Residue by Residue: An Antibody Fv against Thioredoxin

The target is thioredoxin from Alphaproteobacteria, possibly one domain of a longer protein.

Target sequence: MVTNSAGAAELIMVRQAGCPWCTLWDREIGSVYPKSDEGRFAPLRHLDIRAPLPAFVKEPVTVTPTFILVEGSREVGRITGYPGESFFWEMLSEILVLSSFTRGHPP

Starting antibody Fv, with H: for the heavy chain and L: for the light, each numbered sequentially: VH: QVQLQQSGAELARPGASVKLSCKASGYTFTDYAMSWVKQRTGQGLEWIGENEIMIDLTYHNEKFRGKATLTADKSSSTAYVQLSSLTSEDSAVYFCARTNIGGALAYWGQGTLVTVSA VL: DVLMTQTPLSLPVSLGDQASISCRSSQSLLKYNLNNLLEWYLQKPGQSPKLLIYKVSNRFSGVPDRFSGSGSGTDFTLKISRVEAEDLGVYYCFQNTYFPLTFGGGTKLEIK

Modelled complex:
Amino acid sequence: MVTNSAGAAELIMVRQAGCPWCTLWDREIGSVYPKSDEGRFAPLRHLDIRAPLPAFVKEPVTVTPTFILVEGSREVGRITGYPGESFFWEMLSEILVLSSFTRGHPP
Amino acid sequence: QVQLQQSGAELARPGASVKLSCKASGYTFTDYAMSWVKQRTGQGLEWIGENEIMIDLTYHNEKFRGKATLTADKSSSTAYVQLSSLTSEDSAVYFCARTNIGGALAYWGQGTLVTVSA
Amino acid sequence: DVLMTQTPLSLPVSLGDQASISCRSSQSLLKYNLNNLLEWYLQKPGQSPKLLIYKVSNRFSGVPDRFSGSGSGTDFTLKISRVEAEDLGVYYCFQNTYFPLTFGGGTKLEIK
Repeated sequence: MVTNSAGAAELIMVRQAGCPWCTLWDREIGSVYPKSDEGRFAPLRHLDIRAPLPAFVKEPVTVTPTFILVEGSREVGRITGYPGESFFWEMLSEILVLSSFTRGHPP
Repeated sequence: QVQLQQSGAELARPGASVKLSCKASGYTFTDYAMSWVKQRTGQGLEWIGENEIMIDLTYHNEKFRGKATLTADKSSSTAYVQLSSLTSEDSAVYFCARTNIGGALAYWGQGTLVTVSA
Repeated sequence: DVLMTQTPLSLPVSLGDQASISCRSSQSLLKYNLNNLLEWYLQKPGQSPKLLIYKVSNRFSGVPDRFSGSGSGTDFTLKISRVEAEDLGVYYCFQNTYFPLTFGGGTKLEIK
């Protein structure tokens, strides 16, 4: 269920071909992310580092992967690099606090 | 050794579609992106687009949006470009090229000639 | 789109000459961890292009040291210190920093 007033949320994964940490994320997180509450709230969108960022994303991306949580045409927060599975989920949870995300039954 | 073997020459009529293949060997197919490059006779090189095969994501030169569709079959290690609504301007040699880390086009197929004639 | 302009369009040489080919981009290729992703390719008649230089100045495997690249930002140069017959063909620069990726128009290296 998507509310018009909340705006769509996305997790933008900025990546590049041959990036080992991007590949590791794909293997450890990639298959489970769309099935998670976080992934249903903020579906993953891939973006090659050579492609332009959305205009409202002000800070450049200098490391791959970099994950940018966006909601309602704003950057809510970002995770620079892939710190491993447990730390990734923890960092994602921290930036989701700044969004409209609620665990279990999204509004 | 890295090898990219492209399909044979195509002769097509205007308005038709053609699907060109590029079979890769000598490396892990999904670890690298595949670019496609067009060259009309006696002309320069044009980048068509890139398929980031691991994640099934494509980027196109705007000139080729709607004209060229890039796909890949991971099980057969084969990349494809489908050219739709062919015109004489699509007559060219089409190359596949594997990108190395950082995007350089390090390995090239031999090219496929497409001839579109009324 | 980043426009890549090569000069000259044709470069007649004698074997053993030094050759220099220029490539200019319409915007800077300095982009953080993608800084100056500028490449040079050689295409001999009837053949596929071959990578010579990547990231401005790095020779690809098997490329003779008579080939050298230099430059930064918007201005790039390929030099061949002593032209050999196998070096004849069309040289293309290519920027790999911004989608869409773009080639220069080519420089034909040919015998006088």

Everything said here about structure and binding is computed, not measured.

1. The complex formed by the target and the mutant bearing H:A33S and L:Y32G is predicted to be about as tight as that of the starting design, which serves as the first template and remains so. H:Ala33, in CDR-H1, makes only slight contact with target Ala17, and the serine does the same. In CDR-L1, L:Tyr32 packs against target Thr62, whereas glycine, with no side chain, just grazes it. The ring's contact with Thr62 may therefore be worth little here, although a small effect of the serine could be hiding a loss.

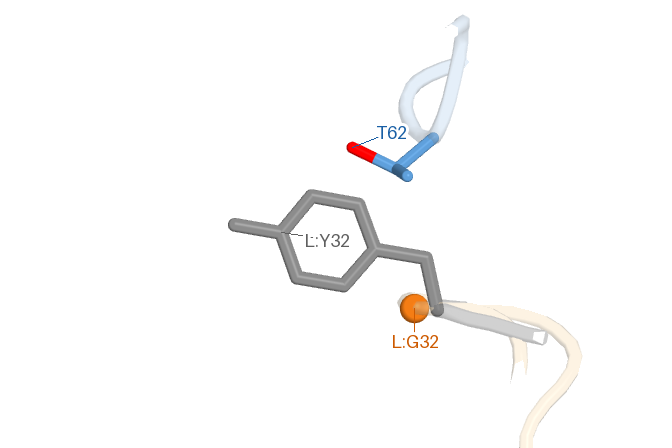
Close-up of L:Y32G, with the old side chain in gray, the new one in orange and target Thr62 in blue. Only one of the repeated predictions is pictured each time, with dashes for its possible hydrogen bonds; only those that persist from model to model count as bonds in the text.

2. If L:L34M is made, binding to the target is predicted to be comparable, and the template stays as it is. L:Leu34 lies in CDR-L1 and packs against target Ile49 and Arg50. Methionine keeps only a light contact with Ile49. The two side chains are both hydrophobic and similar in size, which may be why the thinner contact costs nothing noticeable.

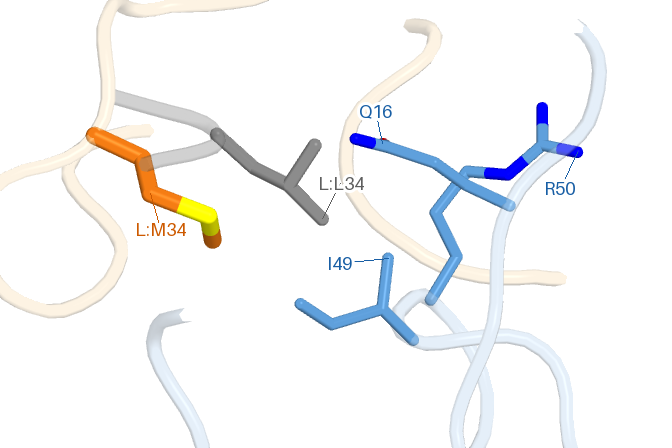
Close-up of L:L34M with target residues Gln16, Ile49 and Arg50.

3. The mutant combining H:E52R and L:N96E is annotated, by prediction, as strongly affinity-lowering, so the template is kept. In the template, H:Glu52 of CDR-H2 forms a salt bridge with target Arg50, but it also lies against target Asp48, a residue of the same charge. L:Asn96, in CDR-L3, hydrogen-bonds to Arg50. For the mutant, the model settles on no reliable binding arrangement, so its new contacts cannot be read. A plausible reason is that H:Arg52 brings positive charge towards the positive Arg50. The two substitutions are not separated, however.

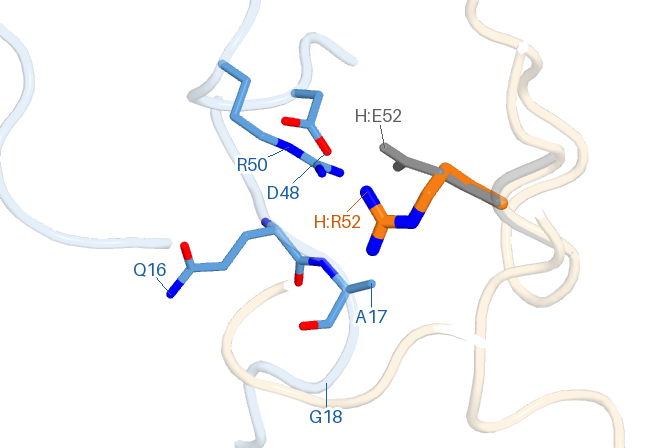
Close-up of H:E52R, the variant laid onto the earlier design's pose, with target residues Gln16, Ala17, Gly18, Asp48 and Arg50.

4. The mutant with H:E52D and H:I55V, set against the template, is predicted to be a stronger binder of the target, and it becomes the new template. Both positions are in CDR-H2. H:Asp52 gives up the salt bridge with target Arg50 and forms one with target Arg15 instead, while also packing on target Ala17. It no longer sits close to Asp48. H:Val55 packs on target Arg15 and His46, just as the isoleucine did. The gain may come from keeping the negative charge at position 52 while easing its clash with Asp48, but the valine's share is unknown.

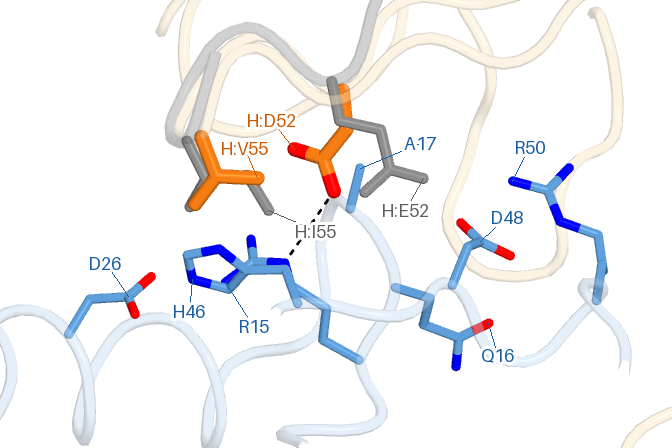
Close-up of H:E52D and H:I55V with target residues Arg15, Gln16, Ala17, Asp26, His46, Asp48 and Arg50.

5. The mutant carrying H:V55G and L:Y32L was built from the template. Toward the target, it is predicted to be much the weaker binder, and the template is unchanged. H:Val55 packs on target Arg15 and His46, and L:Tyr32 now packs on target Pro60. With both substitutions in place, no dependable pose emerges. Glycine has no side chain with which to cover Arg15 and His46, which may be the larger problem, since leucine at L:32 at least remains hydrophobic. The pair leaves this open.

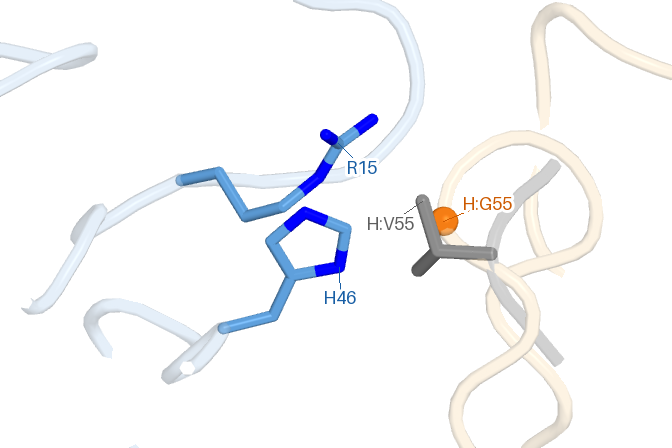
Close-up of H:V55G with target residues Arg15 and His46.

6. H:V55G together with H:Y59F, when compared with the template, is predicted to produce much looser binding, and the template stays. H:Tyr59, also in CDR-H2, packs on target Asp48 and Ala51, and its side chain hydrogen-bonds to the backbone of Asp48. Again the model finds no trustworthy pose. Phenylalanine keeps the ring but lacks the hydroxyl, so that hydrogen bond cannot form. H:V55G is now in two such pairs, which adds to the suspicion against it without proving it.

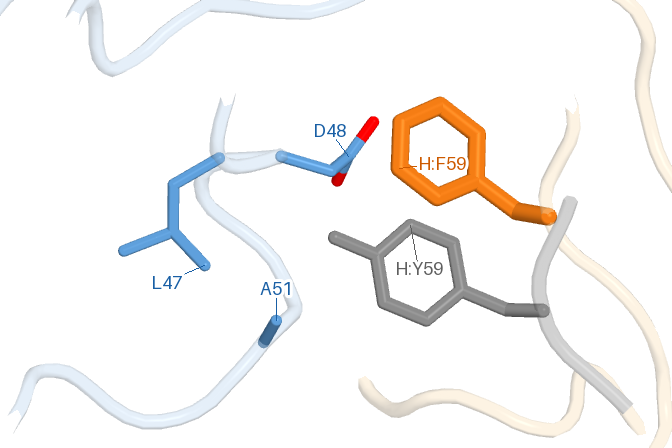
Close-up of H:Y59F with target residues Leu47, Asp48 and Ala51.

7. The complex formed by the target and the mutant bearing H:M54L is predicted to be no different in tightness from that of the template, which is retained. H:Met54, in CDR-H2, lightly touches target Arg15 and Asp26. Leucine packs more firmly on Asp26. A hydrophobic side chain has little to offer a charged aspartate, which may explain why the extra contact brings no benefit.

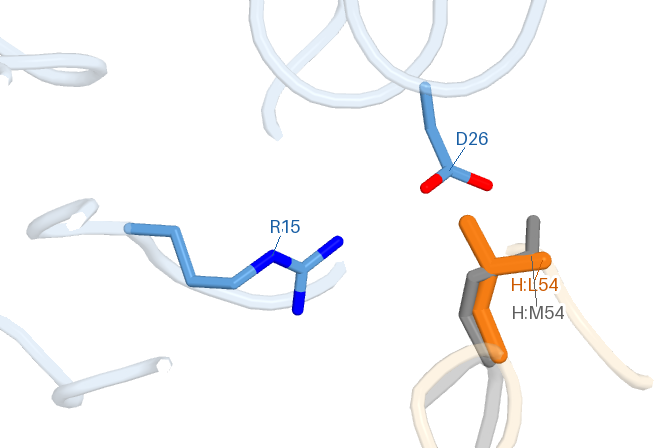
Close-up of H:M54L with target residues Arg15 and Asp26.

8. If H:L57E is made, binding to the target is predicted to be better, and the mutant becomes the template. H:Leu57, in CDR-H2, packs on target His46 and Leu47. Glutamate keeps the contact with His46 and drops the one with Leu47. Because this substitution was made alone, the gain belongs to it. A negative side chain may suit the neighborhood of His46, which can carry positive charge, although the modelled contact is packing and not a salt bridge.

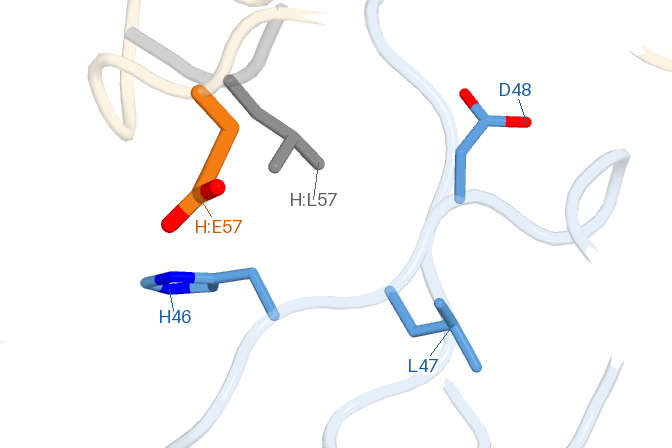
Close-up of H:L57E with target residues His46, Leu47 and Asp48.

9. The mutant with H:M54L and L:Y32I is annotated, by prediction, as affinity-enhancing, and it is carried forward as the template. H:Leu54 merely touches target Arg15. L:Tyr32 packs on target Pro60 and Thr62; isoleucine keeps the Thr62 contact only. Elsewhere, H:Ile101 in CDR-H3 now packs on target Gln16 and forms a backbone-to-backbone hydrogen bond with target Ala17, while H:Asp52 comes close to Asp48, a like charge. H:M54L alone made no clear difference on an earlier template, so L:Y32I is the likelier contributor, though this is not isolated.

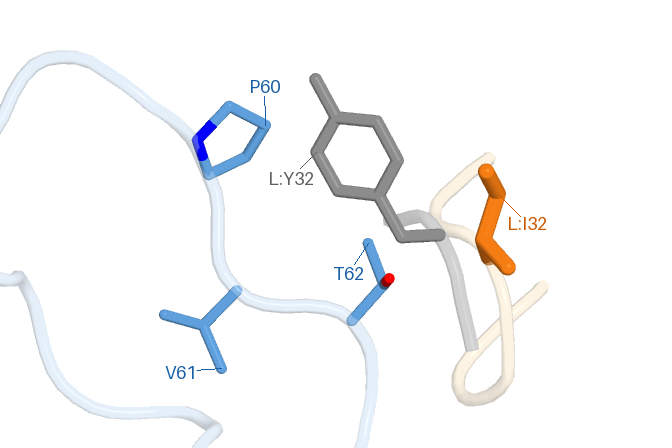
Close-up of L:Y32I with target residues Pro60, Val61 and Thr62.

10. The mutant with L:N33Y and L:L34G, set against the template, is predicted to be a stronger binder of the target, and it becomes the template. L:Asn33 uses its side chain to hydrogen-bond to the backbone of target Thr62. L:Tyr33 instead bonds to Thr62 backbone to backbone, packs on target Val63, and makes side-chain hydrogen bonds to both the backbone and the side chain of target Thr64. L:Gly34 makes no lasting contact, where leucine packed on Ile49; L:Ile32 now packs there. H:Asp52 is no longer close to Asp48, but H:Glu57 loses its packing on His46 and L:Lys31 its hydrogen bond to the backbone of Ile49. Tyrosine's size and its polar hydroxyl plausibly account for much of the gain, but the glycine may also help.

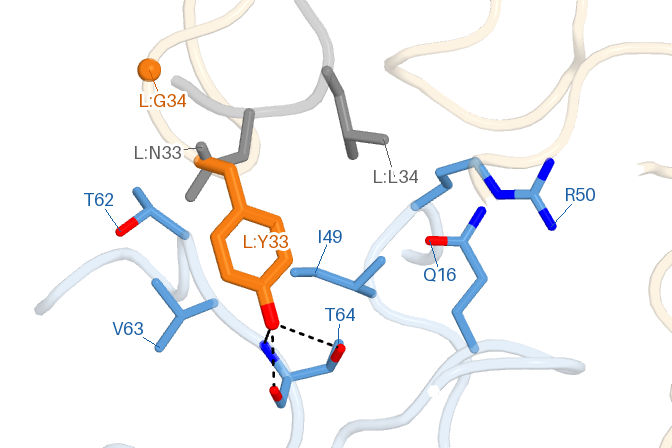
Close-up of L:N33Y and L:L34G with target residues Gln16, Ile49, Arg50, Thr62, Val63 and Thr64.

11. The mutant carrying H:Y59L and L:I32V was built from the template. Toward the target, it is predicted to be much the weaker binder, so the template is kept. H:Tyr59 still packs on target Asp48 and Ala51 and hydrogen-bonds through its side chain to the backbone of Asp48; L:Ile32 packs on target Ile49. The mutant yields no pose worth reading. Leucine has neither an aromatic ring nor a hydroxyl, a likely handicap at H:59, but the valine may contribute.

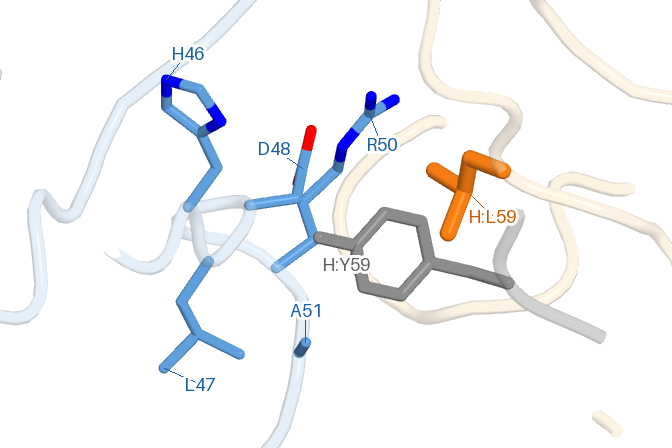
Close-up of H:Y59L with target residues His46, Leu47, Asp48, Arg50 and Ala51.

12. L:N96L together with L:F99N, when compared with the template, is predicted to produce much looser binding, and the template does not change. Both residues are in CDR-L3. L:Asn96 hydrogen-bonds to target Arg50. L:Phe99 packs on target Asp48, Arg50 and Ala51 and pairs with Arg50 backbone to backbone. The mutant's contacts cannot be trusted. The likely trouble is that leucine cannot hydrogen-bond through its side chain and asparagine lacks the broad aromatic ring; which matters more is not resolved.

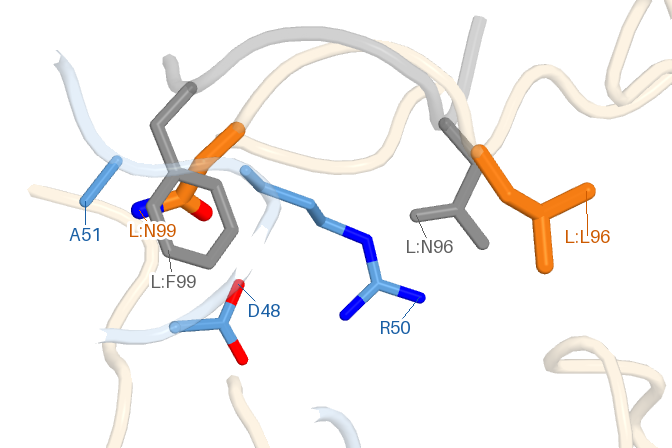
Close-up of L:F99N and L:N96L with target residues Asp48, Arg50 and Ala51.

13. The complex formed by the target and the mutant bearing H:D52Y and H:E57H is predicted to be much looser than with the template, which stays in place. H:Asp52 holds a salt bridge with target Arg15, and H:Glu57 lightly touches target His46. No credible pose is found for the mutant. Two negative charges disappear from a region containing Arg15 and His46, which may be the cause, though the pair does not show which loss counts more.

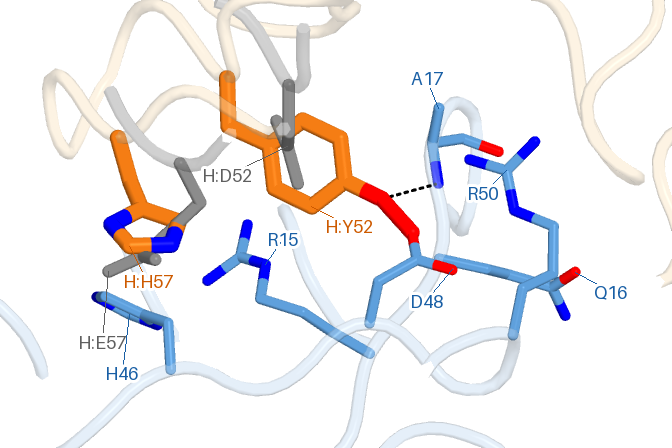
Close-up of H:D52Y and H:E57H with target residues Arg15, Gln16, Ala17, His46, Asp48 and Arg50.

14. If L:I32V is made, binding to the target is predicted to be poorer, and the template is retained. Here the substitution stands alone. L:Ile32 packs on target Ile49, while the valine packs on Thr62. L:Tyr33 next door loses its backbone pairing with Thr62, its packing on Val63 and its side-chain hydrogen bond to the backbone of Thr64. H:Asp52 again nears Asp48, and H:Glu57 regains its packing on His46. Valine is slightly smaller, and that may be enough to lose the grip on Ile49.

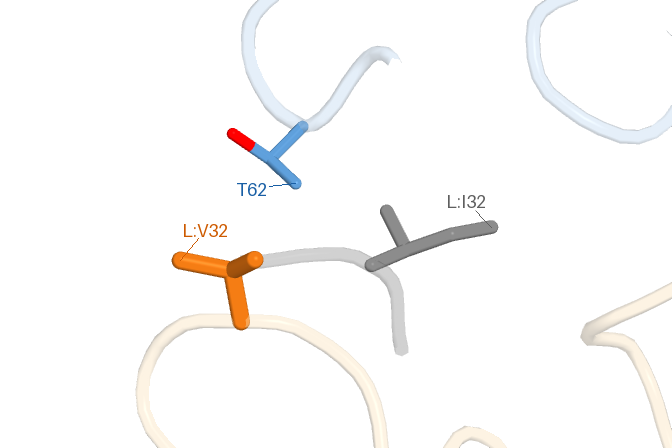
Close-up of L:I32V, the old binder laid onto the new pose, with target Thr62.

15. The mutant with H:G102F and L:Y98D is annotated, by prediction, as affinity-lowering, so the template remains. H:102, in CDR-H3, grazes target Gln16 before and after, and L:98, in CDR-L3, does the same with target Arg50. These contacts do not explain the result. The visible changes are in CDR-L1: L:Ile32 loses Ile49, and L:Tyr33 gives up its backbone pairing with Thr62 and its packing on Val63 to pack on Ile49 and Thr62. H:Glu57 also packs on His46 again.

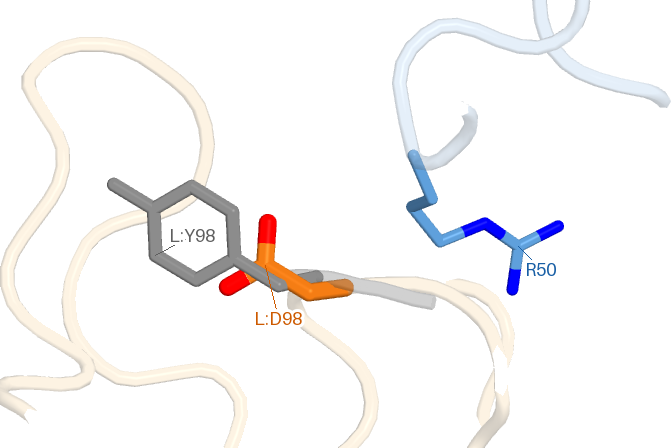
Close-up of L:Y98D with target Arg50.

16. The mutant with H:D31Q and L:Y33I, set against the template, is predicted to be a weaker binder of the target, and the template stands. H:31, in CDR-H1, pairs with target Gly18 backbone to backbone whichever side chain is present. L:Ile33 packs on target Val61, Thr62 and Val63, but the hydrogen bonds to Thr62 and Thr64 are gone, as is L:Ile32's packing on Ile49. L:Lys31 regains its side-chain bond to the backbone of Ile49, H:Glu57 packs on His46, and H:Asp52 nears Asp48. Isoleucine has no polar group to replace the tyrosine hydroxyl, a probable reason for the loss, though H:D31Q is not excluded.

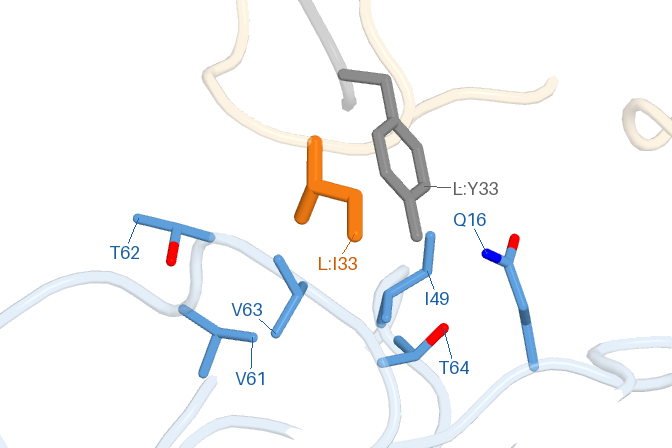
Close-up of L:Y33I, the old binder laid onto the new pose, with target residues Gln16, Ile49, Val61, Thr62, Val63 and Thr64.

17. The mutant carrying L:F99Y was built from the template. Toward the target, it is predicted to be neither stronger nor weaker, and the template is unchanged. Tyrosine retains the packing on target Asp48, Arg50 and Ala51 and the backbone pairing with Arg50, and adds side-chain hydrogen bonds to Asp48 and Arg50. The new bonds may bring little net gain because these polar groups can bond to water when the proteins are apart.

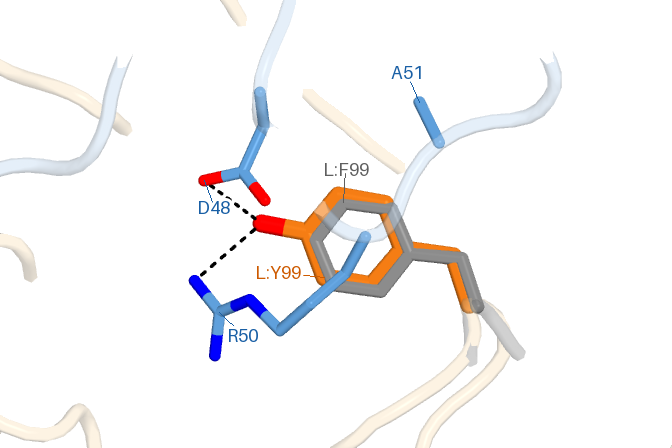
Close-up of L:F99Y with target residues Asp48, Arg50 and Ala51.

The overall best is the mutant from paragraph 10, predicted to bind far better than the starting design. It carries H:E52D, H:M54L, H:I55V, H:L57E, L:Y32I, L:N33Y and L:L34G.

Final design: VH: QVQLQQSGAELARPGASVKLSCKASGYTFTDYAMSWVKQRTGQGLEWIGENDILVDETYHNEKFRGKATLTADKSSSTAYVQLSSLTSEDSAVYFCARTNIGGALAYWGQGTLVTVSA VL: DVLMTQTPLSLPVSLGDQASISCRSSQSLLKIYGNNLLEWYLQKPGQSPKLLIYKVSNRFSGVPDRFSGSGSGTDFTLKISRVEAEDLGVYYCFQNTYFPLTFGGGTKLEIK

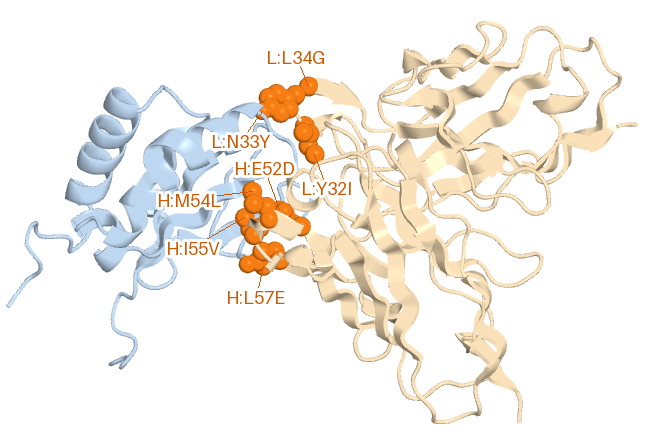
The whole final complex, with the target in pale blue, the binder in pale orange and the side chains that differ from the start as orange spheres.

What this target wants from a binder

The predictions favor negative charge on the heavy chain facing target Arg15 and Arg50. Aspartate at H:52 reaches Arg15; glutamate there served less well, though H:I55V changed alongside it, and arginine and tyrosine appear only in pairs that fail badly. H:Glu50, never varied, forms a salt bridge with Arg50. At H:57, glutamate improves on leucine by itself.

H:55 favors a branched hydrophobic side chain, valine or isoleucine, over Arg15 and His46; glycine is best avoided. H:59 favors tyrosine, which combines a ring with a hydrogen bond to the backbone of Asp48. Phenylalanine and leucine both occur in failed pairs, so the warning is strong but not isolated.

On the light chain, L:99 favors an aromatic ring, with phenylalanine and tyrosine equivalent, and L:96 appears to favor asparagine beside Arg50. L:32 favors isoleucine over the slightly smaller valine. L:33 favors tyrosine, for its contacts with Thr62, Val63 and Thr64, although its partners changed too. H:54 and L:34 look more forgiving: methionine and leucine are interchangeable at each when tested alone.

What to avoid, on these predictions, is positive charge near Arg50, lost negative charge near Arg15, and missing side chains or rings where the binder packs. An added contact is no guarantee of tighter predicted binding.